A binder for this site on a bacterial SRPBCC family protein faced a mixed chemical problem. Aromatic and small nonpolar side chains lay among acidic and basic ones, across helix, strand and loop. Covering nonpolar surface releases water favorably, but covering a charge is costly unless a partner replaces that water.

Target sequence: MIEVSVSVNIARPAEEVWSILGGFDFLPRWVGAIASSRLEDGGRLRRLETVDGEIVVERLLEFSESERQYSYALLESPFPVSEYVGQVAVHDEGAGKSRAVWSSRFRCQGVDALDIAADFEGFYHAGLERLKALVEGQ

Starting nanobody: EVQLVESGGGLVQPGGSLRLSCTASGMRIFFVAVGWYRQAPGNQRELAATIDVQSEISYADSVKGRFTISRDKNTVYLQMNSLKPEDTAVYYCHLSRSPGYPDEEDYWGQGTQVTVSS

This is the structural model for those sequences.
Amino acid sequence: MIEVSVSVNIARPAEEVWSILGGFDFLPRWVGAIASSRLEDGGRLRRLETVDGEIVVERLLEFSESERQYSYALLESPFPVSEYVGQVAVHDEGAGKSRAVWSSRFRCQGVDALDIAADFEGFYHAGLERLKALVEGQ
Amino acid sequence: EVQLVESGGGLVQPGGSLRLSCTASGMRIFFVAVGWYRQAPGNQRELAATIDVQSEISYADSVKGRFTISRDKNTVYLQMNSLKPEDTAVYYCHLSRSPGYPDEEDYWGQGTQVTVSS
Repeated sequence: MIEVSVSVNIARPAEEVWSILGGFDFLPRWVGAIASSRLEDGGRLRRLETVDGEIVVERLLEFSESERQYSYALLESPFPVSEYVGQVAVHDEGAGKSRAVWSSRFRCQGVDALDIAADFEGFYHAGLERLKALVEGQ
Repeated sequence: EVQLVESGGGLVQPGGSLRLSCTASGMRIFFVAVGWYRQAPGNQRELAATIDVQSEISYADSVKGRFTISRDKNTVYLQMNSLKPEDTAVYYCHLSRSPGYPDEEDYWGQGTQVTVSS
């Protein structure tokens, strides 16, 4: 089982960061590789289209407004992973600051485990940095 | 193991076009920054075009409007139009992992010669 976790410090209150990060349908707003998102099944699924035309379908698992976190499973993707569970969270750091976290656990097939872990780490980090720029810049 | 297979270089007249391709195996290029670099004799290797891990595209000023980088699955392309003699160089396919992390793992193609001469 591979585990990946990335965090970024953001100079904005947690509730402001969560207003973007916590939207299950908001991935295109802060992840540049995702062109569109559509909610399905009463909001329990998100159907994502990447800018490359790939389809990713994810199921919401747990959602907590009070803890400012949610988790999701990967149902359909072109990625060489299985048993994928992802999570996003925002932690209040006080003094108008927060920390955004994007993490996952999964198994991989037909690829090097260290390579795929680094790939996801880089992807999460770049996404969180874009989120940081979005919320801090305005 | 990551492997890169390049094709498409050659000799062309000024104003002509070439299409370079680079197919990767052993990783999904969706997760990595991909690009084309070039090196003319006596010069340092320089960036021509990239697609980053968030699918943002960048071009060197010298090629903007003439070159188009794209990718489809695990193949990276460089469409080169309106070629000029100053575009003559060895072109290298480049994959780089996790540009937001200290990571020295880069993968380079062997390079393909592009020659633009009248």

All structures and binding outcomes here came from computation, and none was measured. Numbering runs sequentially along each chain, without an antibody scheme.

In the starting model, the binder's CDR1 placed F30 and F31 around target F79, CDR2 lay against target A126, and CDR3 reached the helix bearing target D119. Framework residues R71 and K73 paired with target D52 and E54. Each design added a mutation to the running best, initially this starting nanobody.

## Design 1: F31->H

Versus the running best, F31->H was predicted to bind far worse. In CDR1, F31 had packed against target F79, D119 and F120, whereas the histidine variant could not be placed reliably. A smaller, more polar ring probably suited these aromatic neighbors poorly.

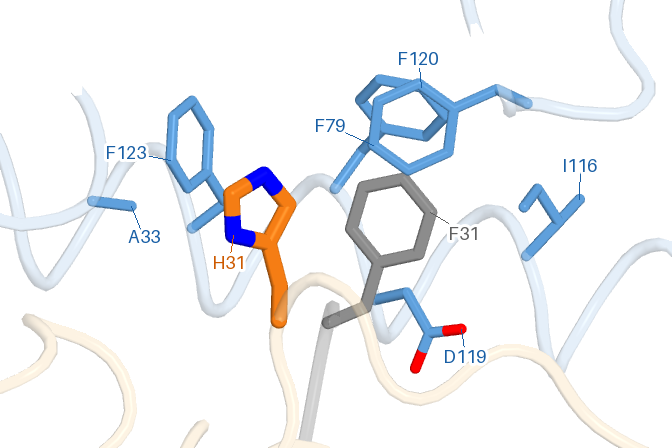
F31->H near target F79, D119 and F120, with the old side chain gray, the new one orange and target residues blue. Only one of the repeated predictions is pictured each time, with dashes for its possible hydrogen bonds; the text follows the consensus of the predictions, so the two can differ.

## Design 2: R97->L

Introduced into the running best, R97->L produced a loss in predicted binding. R97, in CDR3, had formed salt bridges with target D115 and D119 and rested against A118. The variant's position was uncertain, but leucine has no charge to offer those aspartates.

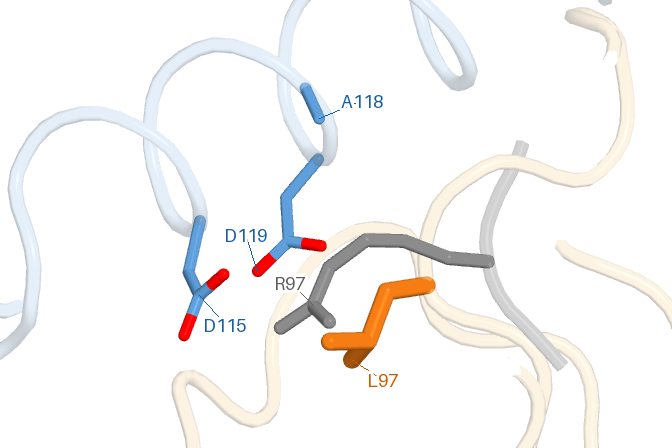
R97->L, overlaid on the earlier pose, beside target D115, A118 and D119.

## Design 3: R97->P

With R97->P, predicted binding went down. No dependable binding mode emerged. Proline removed the charge that had paired with target D115 and D119, and its ring may also have constrained CDR3.

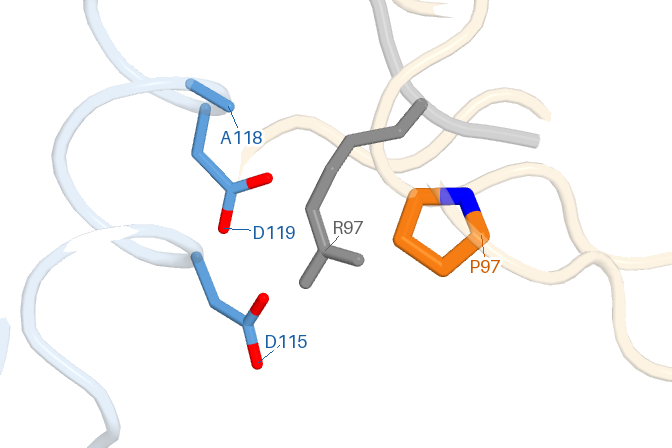
R97->P with target D115, A118 and D119.

## Design 4: R97->K

When R97->K was made, modelled binding fell, and the binder's placement was again unclear. Lysine retained the positive charge, so charge alone seemed insufficient. Arginine's longer reach and broad guanidinium group may have fitted the target's aspartates better.

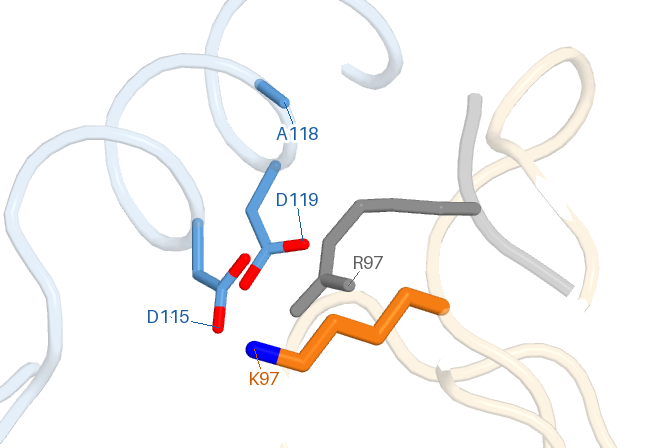
R97->K beside target D115, A118 and D119.

## Design 5: G100->R

Applying G100->R left predicted binding about flat. The CDR3 glycine had made no lasting target contact, while arginine packed against target H125 and hydrogen-bonded to it. The cost of ordering a long side chain may have offset these contacts, and glycine was retained.

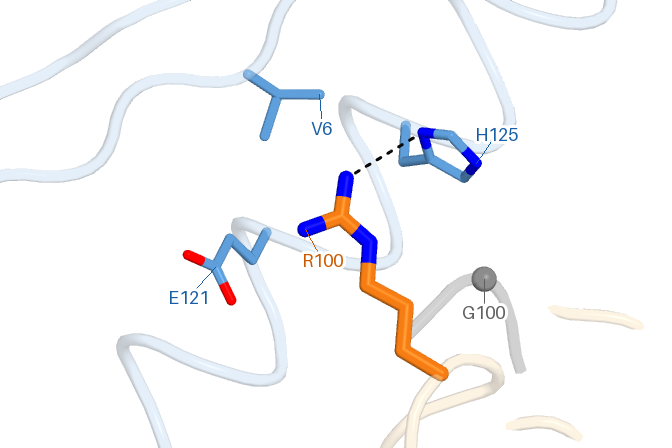
G100->R near target V6, E121 and H125, with the old binder overlaid on the new pose.

## Design 6: R97->S

Compared with the running best, R97->S was predicted to bind worse, with no trustworthy complex to inspect. Serine is polar but short and neutral, so it could not reproduce the salt bridges to target D115 and D119. Like the other replacements here, it pointed to a need for arginine's shape and charge together.

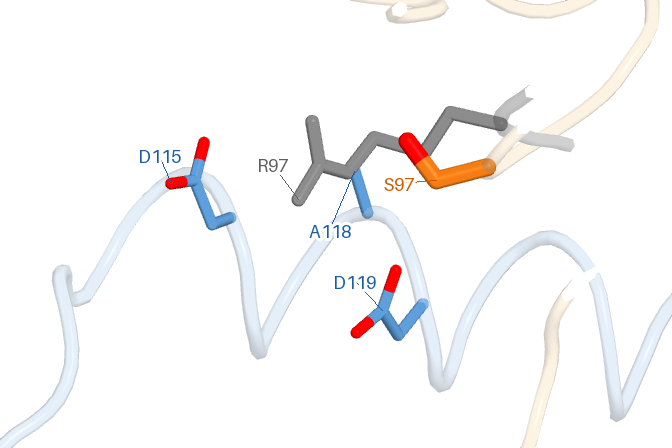
R97->S alongside target D115, A118 and D119.

## Design 7: Q54->N

Q54->N produced a gain in predicted binding and became the running best. In CDR2, glutamine had touched target V31 and A126 and hydrogen-bonded to the backbone of G32. The shorter asparagine lay against target R130 instead.

Other contacts shifted too. Binder S55 took up a hydrogen bond to the G32 backbone, F30 reached target I34, and K73 formed a backbone-to-backbone hydrogen bond with target D52, while R97 stopped packing against D115. The shorter amide may therefore have helped by letting the whole binder settle differently.

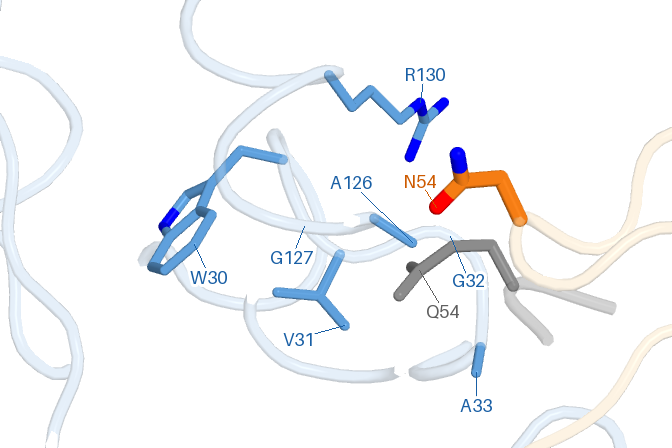
Q54->N among target V31, G32, A126 and R130.

## Design 8: S55->A

With S55->A, predicted binding went up, and this mutation was also carried forward. The CDR2 serine had hydrogen-bonded to the backbone of target G32 and touched V51, and alanine kept only the V51 contact. A methyl group plausibly suited that nonpolar neighbor better, since a hydroxyl's hydrogen bond does not always repay the cost of shedding water.

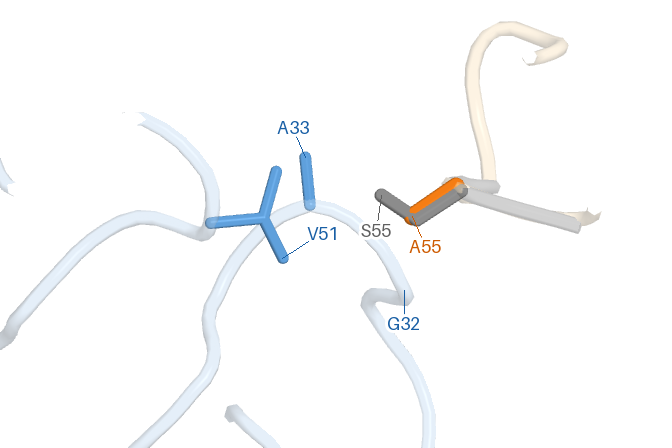
S55->A next to target G32, A33 and V51.

## Design 9: F31->L

Making F31->L sent modelled binding sharply down. Leucine touched the same target residues as phenylalanine, by now F79, D119, F120 and F123, and binder R28 even gained contact with target P78. The contacts alone did not explain the loss. Taken with the histidine result, it suggested that this spot needed a large, flat, nonpolar ring.

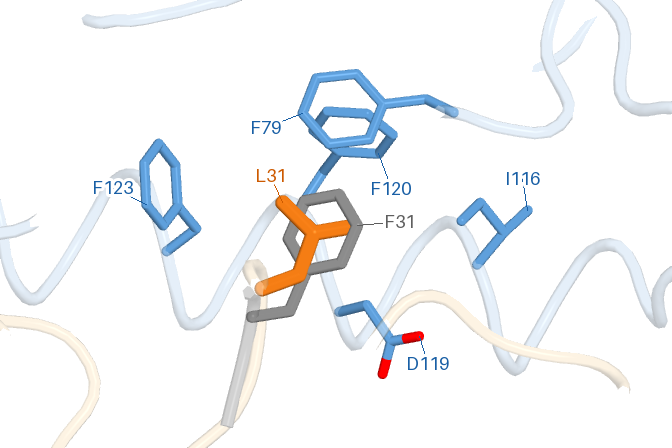
F31->L among target F79, D119, F120 and F123.

## Design 10: V53->L

Once V53->L was applied, expected binding stayed about level. Both side chains at this CDR2 position rested on target A126. The extra carbon found no new partner, and valine remained.

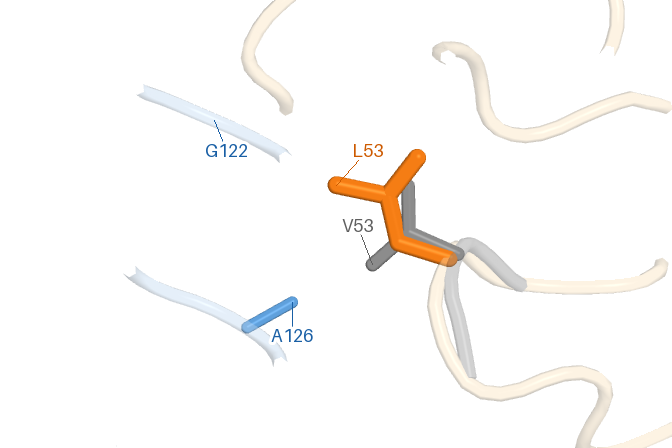
V53->L near target G122 and A126.

## Design 11: E104->Y

Versus the running best, E104->Y was predicted to bind worse. Neither side chain at this CDR3 position touched the target consistently. Elsewhere, binder K73 lost its hydrogen bonds to the backbone of target D52 and G53. The effect thus appeared indirect, and the contacts did not reveal how it arose.

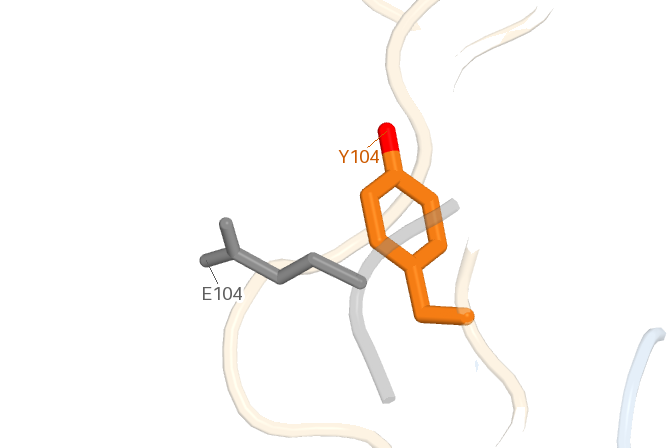
E104->Y, with the old binder overlaid on the new pose and no target residue close enough to draw.

## Design 12: P99->V

Introducing P99->V produced a gain in predicted binding and a new running best. The CDR3 proline had made no persistent target contact, and valine only grazed target A118. Binder Y101 lost its packing against target E121, while binder E105 no longer sat near the like charge of target D115. Removing proline may have let the loop relax and eased that repulsion, which seemed a likelier explanation than valine's faint contact.

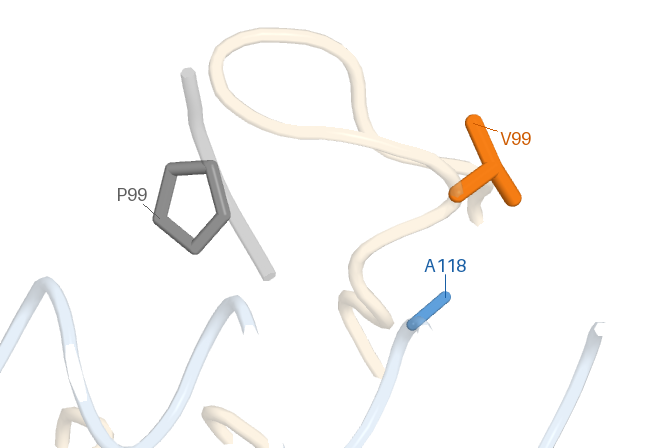
P99->V near target A118, with the old binder overlaid on the new pose.

## Design 13: F30->L

With F30->L, predicted binding went down. In CDR1, F30 had spanned target A33, I34, T50, F79 and F123. Leucine lost I34 and F123, apparently being too small to fill this largely nonpolar patch. Binder Y101 regained contact with target E121, but that did not compensate.

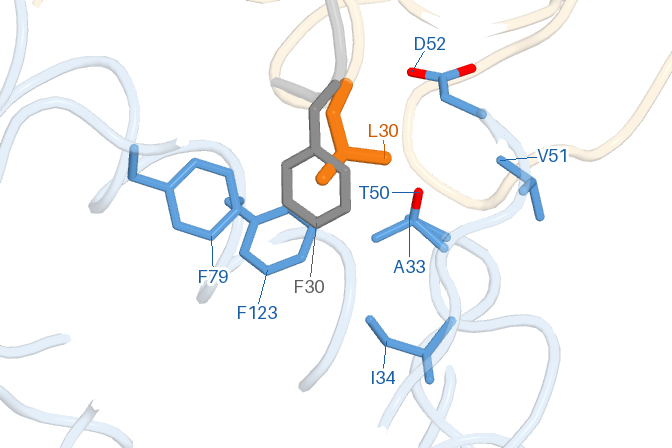
F30->L among target A33, I34, T50, F79 and F123.

## Design 14: N54->E

When N54->E was made, modelled binding fell. By this stage, asparagine hydrogen-bonded to the backbone of target A126 as well as touching R130. Glutamate formed a salt bridge with R130, packed against it and A126, and hydrogen-bonded to the G32 backbone instead, while binder V53 lost contact with A126. Glutamate is as long as the original glutamine, so the extra length may have disturbed the fit of CDR2 by more than the salt bridge repaid.

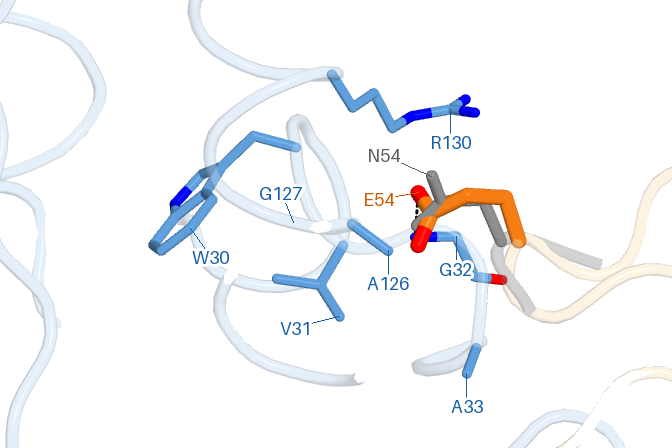
Binder mutation N54->E among target G32, A126 and R130.

## Design 15: Y101->F

Applying Y101->F left expected binding essentially flat. Both rings at this CDR3 position lay against target H125, and the phenylalanine's backbone added a hydrogen bond to target E121. The hydroxyl appeared dispensable, but tyrosine stayed in the running best.

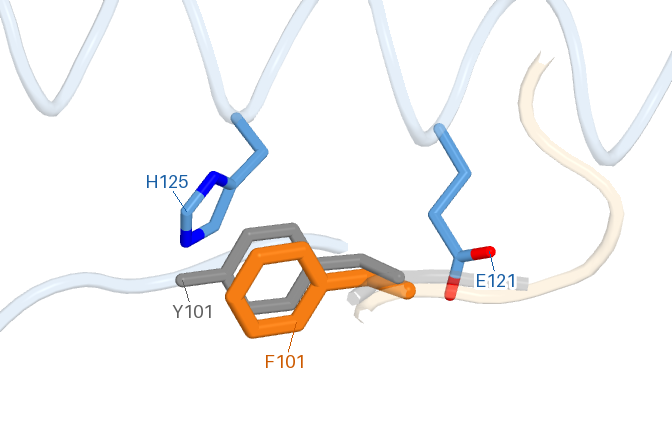
Y101->F beside target E121 and H125.

## Design 16: N54->P

Against the running best, N54->P was predicted to bind far worse, and its placement was unresolved. Proline lacks the side-chain amide with which asparagine could bond to the backbone of target A126. Its rigid ring may also have distorted CDR2.

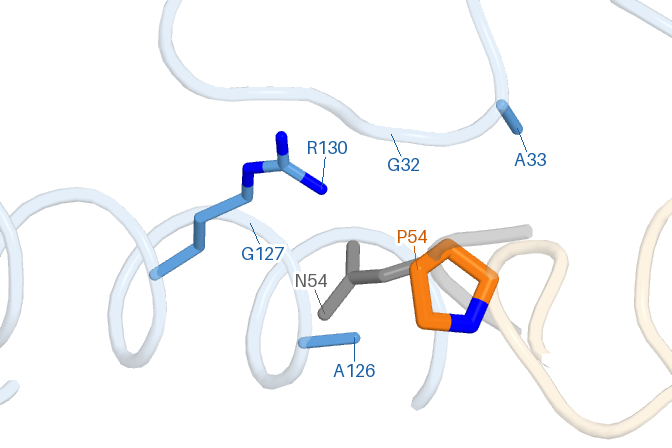
N54->P near target G32, A126 and R130.

## Design 17: F31->D

F31->D produced a large loss in predicted binding, and no convincing complex was obtained. It removed the ring that had nestled among target F79, F120 and F123, and probably brought a negative charge close to target D119. As with histidine and leucine, losing the phenyl ring seemed the central problem.

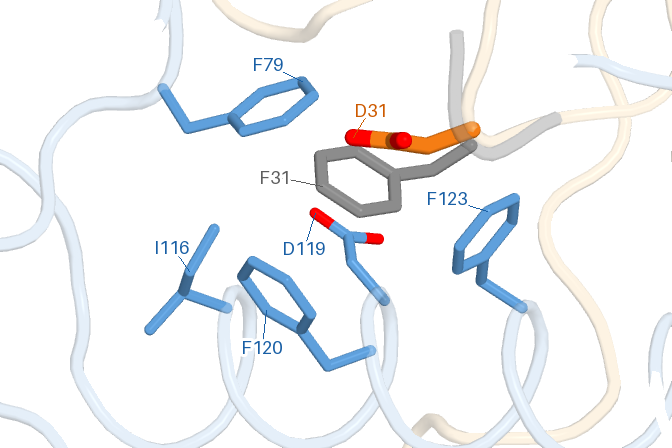
F31->D, overlaid on the earlier pose, among target F79, D119, F120 and F123.

## The overall best and the target's preferences

Design 12 was the overall best, combining Q54->N, S55->A and P99->V. It was predicted to bind far better than the starting nanobody, with a confidently modelled interface.

Final nanobody: EVQLVESGGGLVQPGGSLRLSCTASGMRIFFVAVGWYRQAPGNQRELAATIDVNAEISYADSVKGRFTISRDKNTVYLQMNSLKPEDTAVYYCHLSRSVGYPDEEDYWGQGTQVTVSS

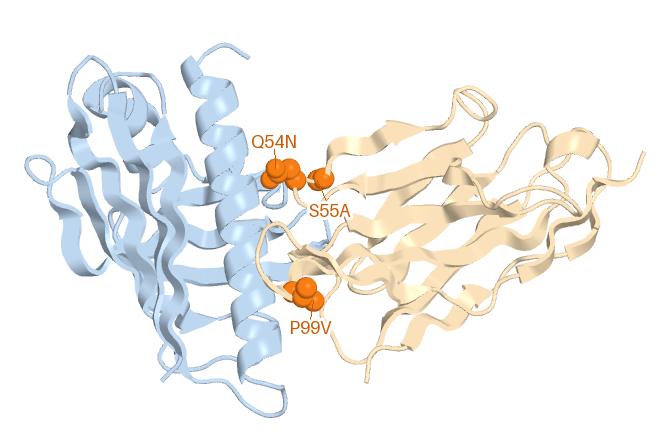
The final complex, with the target pale blue, the binder pale orange and side chains that differ from the start as orange spheres.

The predictions favored phenylalanine at binder positions 30 and 31, covering the patch around target F79, F120 and F123, and arginine at 97, paired with target D119. In CDR2, they favored a short neutral amide at 54, by target A126 and R130, and a small nonpolar residue at 55, against target V51. Valine was preferred to proline at 99. Binder R28 and R71 formed salt bridges with target E54 and D52, while binder K73 and S98 hydrogen-bonded to the target's backbone, though none of these was mutated.

There was latitude for valine or leucine at binder position 53, glycine or arginine at 100, and tyrosine or phenylalanine at 101. The predictions argued against smaller or more polar replacements for the CDR1 rings, any tested substitute for R97 including lysine, longer side chains or proline at 54, and tyrosine at 104. Overall, they favored close fit over simply adding hydrogen bonds or salt bridges.